User: What is the target?

Reply: It is a YopX protein domain-containing protein from Kurthia, possibly just one domain of it. The binder is a nanobody.

User: Here are the sequences.

Target: MGNYRTGDKVVIRKDLIIDKWYDGLVWCKWKEHLKHLDYAVIVDVYGDGIYMIENGWVISELMIHQDK

Starting nanobody: EVQLVESGGGLVQPGGSLRLSCAASGVTSSDSSMGWFRQAPGKGREFVATHGLRKGGSRTNYADSVKGRFTISRDNAGNSVYLQMNSLRAEDTAVYYCLFESYDDDVPPGQARYWGQGTQVTVSS

Here is the predicted structure of the unmutated complex.
Amino acid sequence: MGNYRTGDKVVIRKDLIIDKWYDGLVWCKWKEHLKHLDYAVIVDVYGDGIYMIENGWVISELMIHQDK
Amino acid sequence: EVQLVESGGGLVQPGGSLRLSCAASGVTSSDSSMGWFRQAPGKGREFVATHGLRKGGSRTNYADSVKGRFTISRDNAGNSVYLQMNSLRAEDTAVYYCLFESYDDDVPPGQARYWGQGTQVTVSS
Repeated sequence: MGNYRTGDKVVIRKDLIIDKWYDGLVWCKWKEHLKHLDYAVIVDVYGDGIYMIENGWVISELMIHQDK
Repeated sequence: EVQLVESGGGLVQPGGSLRLSCAASGVTSSDSSMGWFRQAPGKGREFVATHGLRKGGSRTNYADSVKGRFTISRDNAGNSVYLQMNSLRAEDTAVYYCLFESYDDDVPPGQARYWGQGTQVTVSS
């Protein structure tokens, strides 16, 4: 179950580590620019905390900054 | 340039098994996520399973609804992915799509994702 819906604006965590796995997805070097966006827009919801953001990247809910 | 072809779909009775295959062509690096998503009529596309391969390490992830019944695997070259589906239920009926996403450090942002055309799985008595 995921917390987000299509159209939601989410902030990517700044503490993601290159080559570390998050829900079976890796955070790799070319994804680093996502940390500097003001937000990313959810464009597809796949369930189980798996989403697509604008520009076609599949991400895990574990990559999304959670409120304090 | 990457093209994905799914196969292995068909009609099967509840409790039966099927094995899906997805072959990628045009791939220059095995560092990638390959996975399965499915879409039932009138519903959104949902996550089934992924297999990530990066610098010799690998990880899998499964939707809660398929854990223990489905197994994702990948060939040694990393260009094909398989989904063994056991104990099939009517709610597993869907078109199953293969997704490829490159982890290559040199791929431009937003240019590394490809979907297959889909293969139909029907579970019906």

Where is the site?

Reply: It spans target strands carrying Trp21, Val26, Tyr46 and Trp57, nearby loops, and a helical stretch from Lys29 to Lys31. Numbering runs sequentially along each chain, without an antibody scheme. All structures here, and all verdicts on whether a substitution helps binding, come from computation rather than measurement.

User: The first trial is S102T+P109N in CDR3. Both original residues graze the target's Trp30, and Pro109 also brushes its His33 and Trp57. What happens?

Reply: The pair is predicted to destabilize the complex. No reliable pose emerges. Losing proline may loosen the loop, but the two effects cannot be separated.

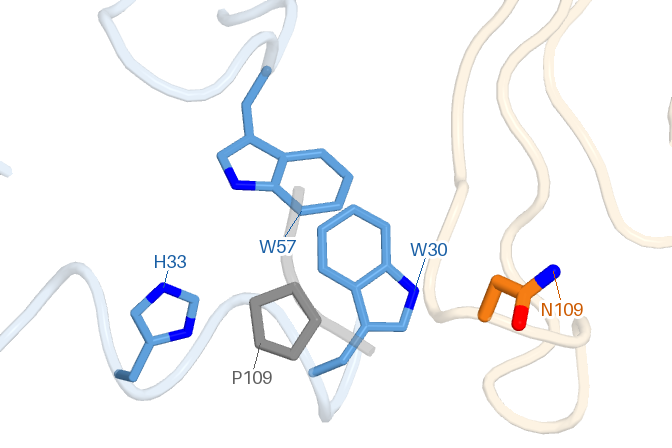
P109N overlaid on the earlier pose near target Trp30, His33 and Trp57, with the old side chain gray, the new one orange and target residues blue. The close-ups each come from a single predicted structure, whose polar contacts are dashed; the text counts only contacts that most of the models share.

User: What about G52E? This CDR2 glycine lightly touches the target's Trp21 and Gly24.

Reply: It is predicted to destabilize the complex greatly, leaving the binder's placement uncertain. There is probably too little room for a side chain here.

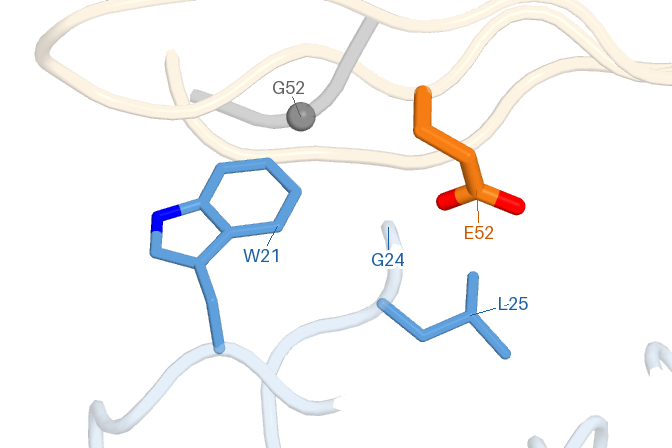
G52E beside target Trp21, Gly24 and Leu25.

User: S33K replaces a CDR1 serine that just reaches the target's Leu25. How does it fare?

Reply: Strong destabilization is predicted, with no dependable pose. Lysine may be too long, and its charge may be unwelcome near the target's Lys31.

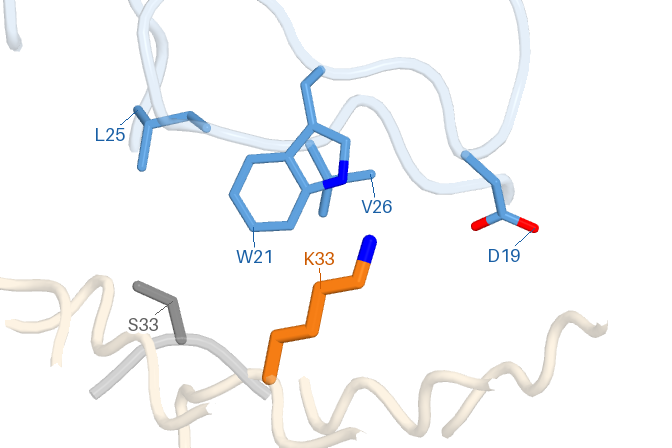
S33K with target Trp21, Leu25 and Val26.

User: In R59F+D105M, CDR2's Arg59 rests on the target's Trp21 and CDR3's Asp105 on its Lys29. What follows?

Reply: Together they are predicted to destabilize the complex sharply. The pose is unresolved. Arginine suits an aromatic face and aspartate a neighboring lysine, so either loss could matter.

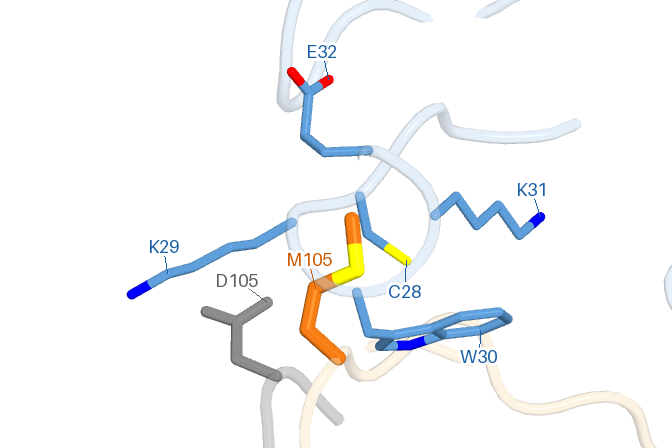
D105M overlaid on the earlier pose near target Lys29, Trp30 and Lys31.

User: And E101D+S102P? In CDR3, Glu101 makes a salt bridge with the target's Lys31 and a hydrogen bond to its Val58 backbone, while Ser102 grazes its Trp30.

Reply: This combination is predicted to destabilize the complex, and it yields no trustworthy pose. Aspartate may fall short of glutamate's partners, or proline may distort the loop.

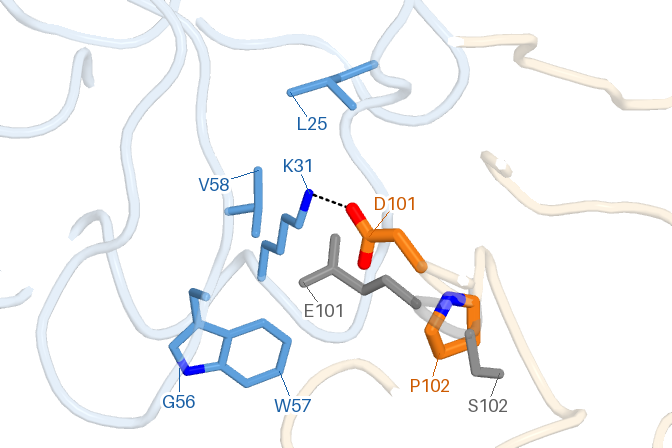
E101D+S102P near target Lys31, Trp57 and Val58.

User: Next is R54Y+L99V+Y103R. CDR2's Arg54 pairs with the target's Asp19 and lies against its Trp21 and Val26. In CDR3, Leu99 brushes target Val58, and Tyr103 contacts target Val26 and Cys28, hydrogen bonding to the Val26 backbone.

Reply: The trio is predicted to destabilize the complex severely. With three changes and no credible pose, the cause stays open.

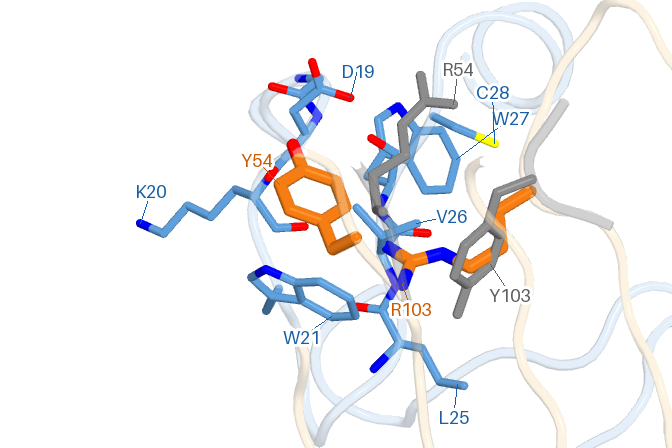
R54Y and Y103R overlaid on the earlier pose near target Asp19, Trp21, Val26 and Cys28.

User: R54I+G110V changes the same arginine, plus a CDR3 glycine with no lasting target contact. What is the result?

Reply: A large loss of stability is predicted, again without a settled pose. Isoleucine cannot pair with the target's Asp19, but valine could equally strain a loop shape that needs glycine.

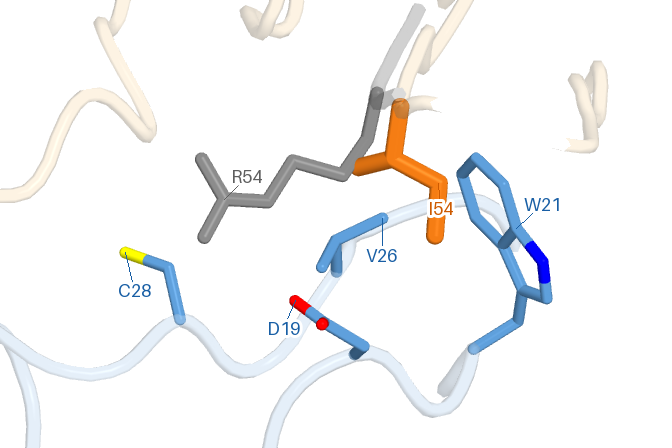
R54I beside target Asp19, Trp21 and Val26.

User: What of G57E+R113N? CDR2's Gly57 skims the target's Trp21. CDR3's Arg113 lies on its Met52 and Gly56 and hydrogen bonds to the Gly56 backbone.

Reply: These are predicted to stabilize the complex, and both enter the running best. Glu57 now leans on target Trp21, while Asn113 keeps the backbone bond without arginine's packing. Extra cover for the tryptophan may help, though neither substitution is tested alone.

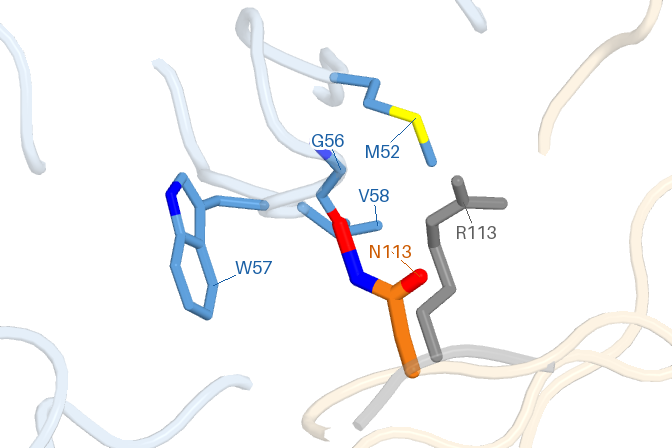
R113N near target Met52, Gly56 and Trp57.

User: Then comes R54V+A112N. Arg54 still pairs with the target's Asp19, and CDR3's Ala112 sits against its Trp30 and Trp57.

Reply: The pair is predicted to destabilize the complex heavily. Val54 touches target Trp21 and Val26 but lacks the salt bridge. Asn112 bonds to the target's Gly56 backbone, yet CDR3 loses contacts with its Lys29 and Trp30. Those losses may outweigh the new bond.

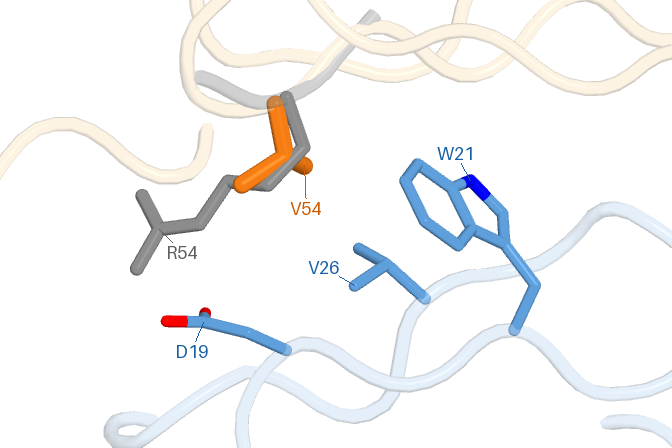
R54V beside target Asp19, Trp21 and Val26.

User: And S33D+R54V+A112N, which also replaces the serine bordering the target's Leu25?

Reply: This set is predicted to stabilize the complex greatly, and all three are carried forward. Asp33 contacts target Leu25, bonds to the Val26 backbone and forms a salt bridge with Lys31, which the binder's Glu101 gives up. The binder's Thr50 and Gly52 gain hydrogen bonds to target Asp23 and Trp21, and Asn112 bonds to the target backbone at Asn55 and Gly56.

Only S33D differs from the previous trial, so it accounts for the turnaround in this combination, perhaps by seating CDR1 and CDR2 more snugly.

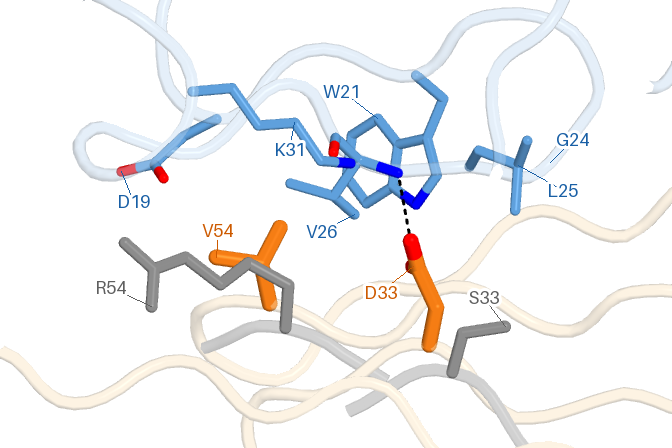
S33D and R54V with target Asp19, Trp21, Leu25, Val26 and Lys31.

User: How about G52N? The backbone of Gly52 now hydrogen bonds with the target's Trp21 and Gly24.

Reply: Marked destabilization is predicted, and no convincing pose remains. As with glutamate, a side chain probably obstructs the close approach of the two backbones.

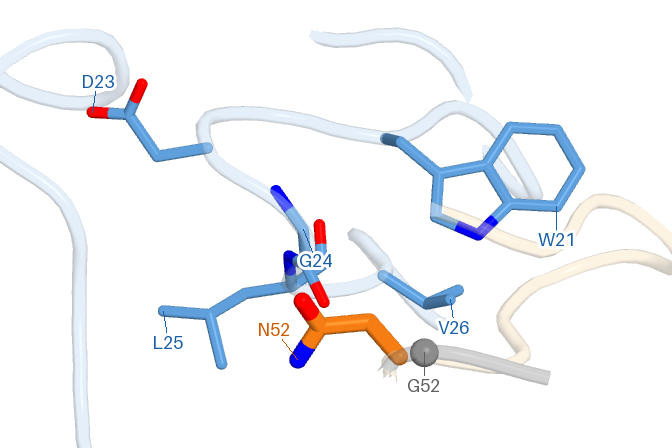
G52N overlaid on the earlier pose near target Trp21, Asp23 and Gly24.

User: In L99I+Y103P, Leu99 rests on the target's Val58, and Tyr103 on its Val26 and Cys28. What happens?

Reply: They are predicted to destabilize the complex considerably, leaving the pose in doubt. Both restrict the backbone, so either might bend CDR3 out of shape.

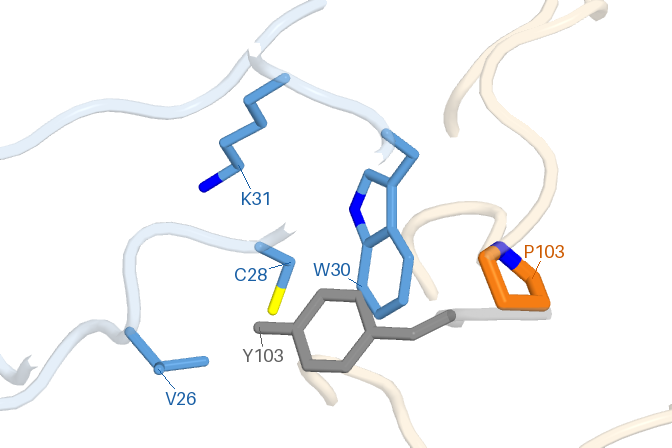
Y103P near target Val26, Cys28 and Trp30.

User: What does Y103N alone do at that same contact?

Reply: It is predicted to stabilize the complex and joins the running best. Asn103 still touches target Val26 and Cys28, while the binder's Lys55 and Asp105 gain packing on target Asp19 and Lys29. Asp33 loses its salt bridge, and Asn112 its bond to target Gly56. The smaller residue may let its neighbors settle, though the contacts give no clear explanation.

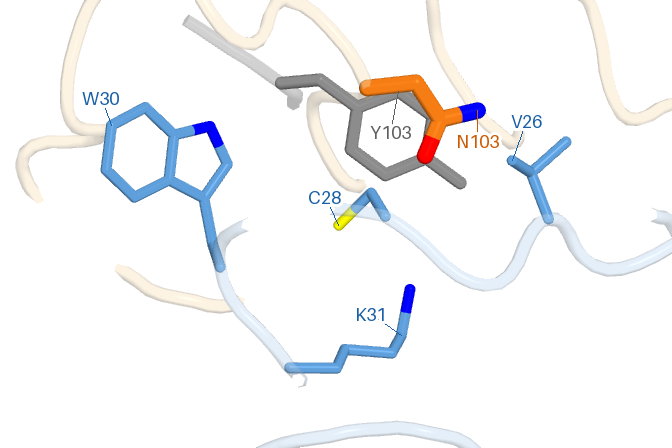
Y103N with target Val26, Cys28, Trp30 and Lys31.

User: E57D shortens the glutamate lying on the target's Trp21. Does that matter?

Reply: Predicted stability is essentially unchanged, and the running best keeps Glu57. Aspartate reaches the same tryptophan, suggesting that the exact length matters little.

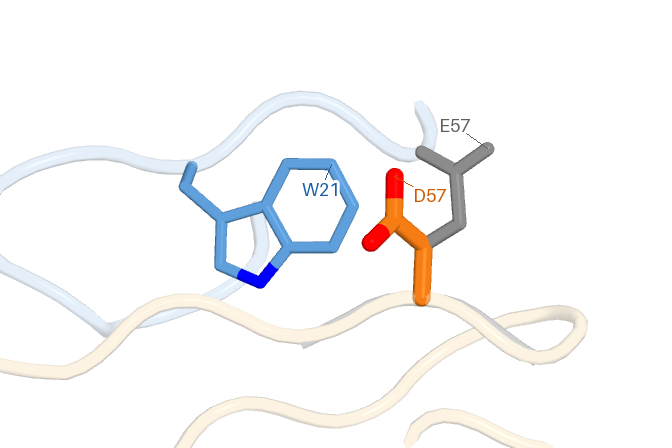
E57D beside target Trp21.

User: Consider D33S+E101Q. Asp33 contacts the target's Leu25 and Val26, and Glu101 its Trp57 and Val58, each with a hydrogen bond to the valine's backbone.

Reply: Removing both charges is predicted to destabilize the complex. The hydrogen bonds survive, but packing on both valines goes. Less negative charge near the target's Lys31 may contribute, though neither substitution can be singled out.

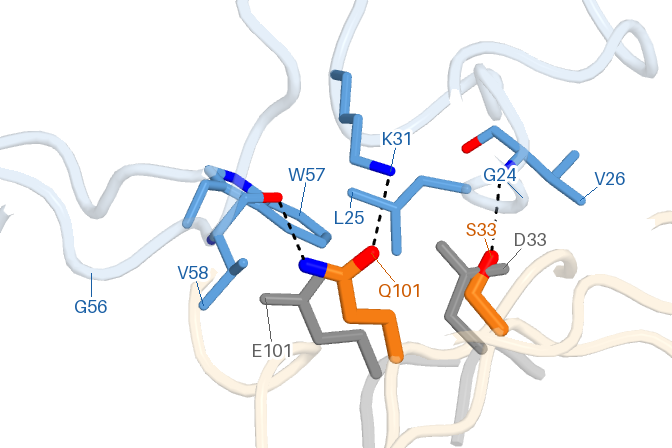
D33S+E101Q with target Leu25, Val26, Lys31, Trp57 and Val58.

User: What about S58I+N112Y? CDR2's Ser58 grazes the target's Trp21. Asn112 bonds to its Asn55 backbone and lies against its Gly56 and Trp57.

Reply: A steep drop in stability is predicted. Ile58 makes no lasting contact, and Tyr112 sits against target Trp30 and Trp57 without the hydrogen bond. The binder's Pro108 and Pro109 leave that Trp30, suggesting a rearranged CDR3, but Ile58 could also be responsible.

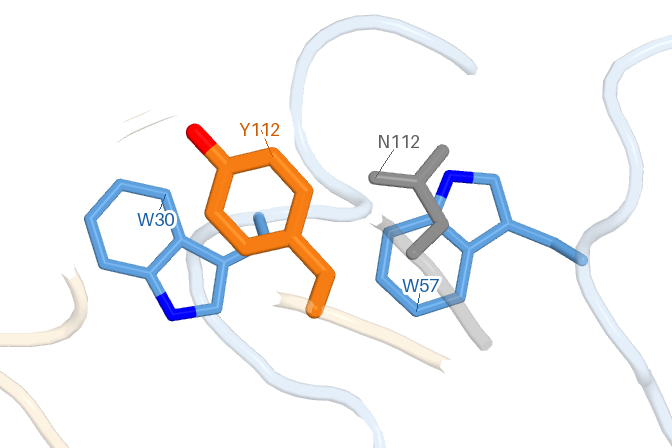
N112Y near target Trp30 and Trp57, with the old binder overlaid on the new pose.

User: V54T+N112Y+N113A changes Asn112 again, along with Val54, which touches the target's Asp19, Trp21 and Val26, and Asn113, which bonds to its Gly56 backbone.

Reply: The complex is predicted to be about as stable as before, so the running best stands. Thr54 retains target Trp21 and Val26, Tyr112 lies along target Asn55 to Trp57, and Ala113 bonds to target Gly56 through its own backbone. Tyrosine therefore seems tolerable at 112, depending on the accompanying substitutions.

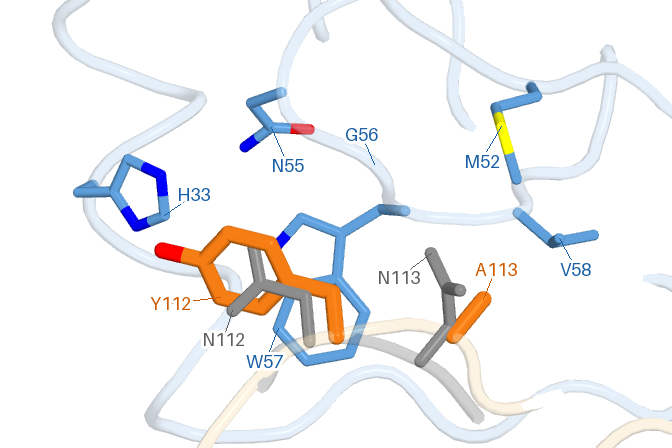
N112Y+N113A near target Asn55, Gly56 and Trp57.

User: And D33H+P109R? Asp33 holds the target's Leu25 and Val26, and Pro109 now rests on its Trp30.

Reply: This pair is predicted to destabilize the complex substantially. The binder's new histidine keeps aspartate's contacts, but Arg109 contacts the target's His33 instead of Trp30. The binder's Thr50 and Gly52 lose hydrogen bonds to target Asp23 and Trp21. Histidine's bulk may displace CDR2, or losing proline may unsettle CDR3.

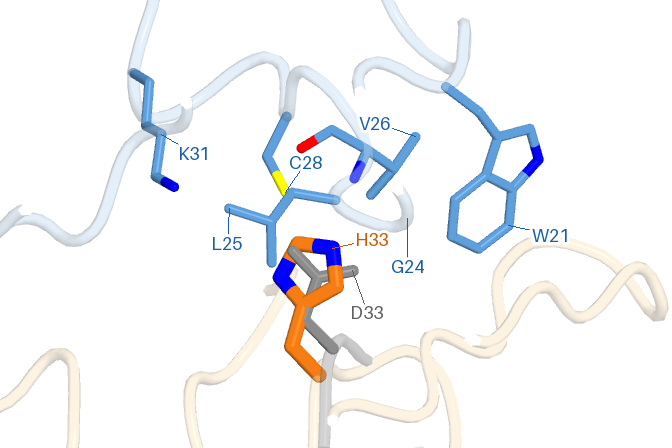
D33H with target Trp21, Leu25, Val26 and Lys31.

User: In K55G+N103Y, CDR2's Lys55 forms a salt bridge with the target's Asp19, and Asn103 touches its Val26 and Cys28. What follows?

Reply: The two are predicted to destabilize the complex. Gly55 has no steady contact. Tyr103 adds a backbone hydrogen bond with target Trp30 and Asp33 regains its salt bridge, but the binder's Asp105, Pro108 and Pro109 lose their packing on target Lys29 and Trp30. This fits the earlier preference for asparagine, though losing lysine may also cost something.

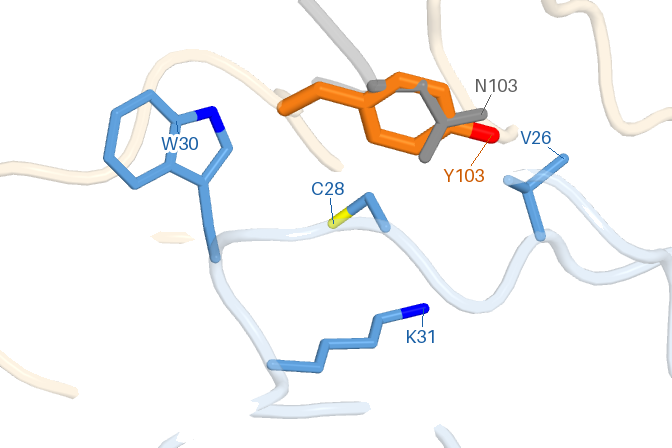
N103Y with target Val26, Cys28, Trp30 and Lys31.

User: Which design is best overall?

Reply: The one carrying S33D+R54V+G57E+Y103N+A112N+R113N. It is predicted to form a far more stable complex than the starting nanobody, with a confidently modelled interface.

Final nanobody: EVQLVESGGGLVQPGGSLRLSCAASGVTSSDSDMGWFRQAPGKGREFVATHGLVKGESRTNYADSVKGRFTISRDNAGNSVYLQMNSLRAEDTAVYYCLFESNDDDVPPGQNNYWGQGTQVTVSS

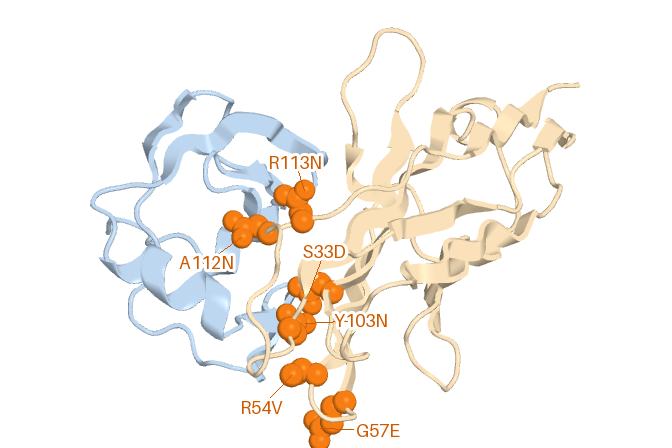
The whole final complex, with the target pale blue, the binder pale orange and side chains that differ from the start as orange spheres.

User: So what does this target want from a binder?

Reply: The predictions favor a close fit along the target's Trp21 to Val26 stretch, with binder Asp33 bonding to the backbone and Gly52 leaving room. Binder Val54, Arg59 and an acidic residue at 57 cover target Trp21, while Lys55 pairs with target Asp19. Valine at 54 is favored only in designs containing Asp33.

In CDR3, they favor Asn103 over tyrosine, and retain Leu99 and Glu101 at target Val58 and both prolines on target Trp30. Binder positions 112 and 113 meet the target backbone around Gly56 and tolerate some variety. Framework residues Phe37, Arg45, Phe47 and Trp115 surround target Tyr46, though no trial tests them.

The clearest things to avoid are a side chain at binder position 52 and lysine at 33. Histidine at 33, proline at 102 or 103, and replacing Pro109 are also disfavored, but only on the evidence of combined substitutions.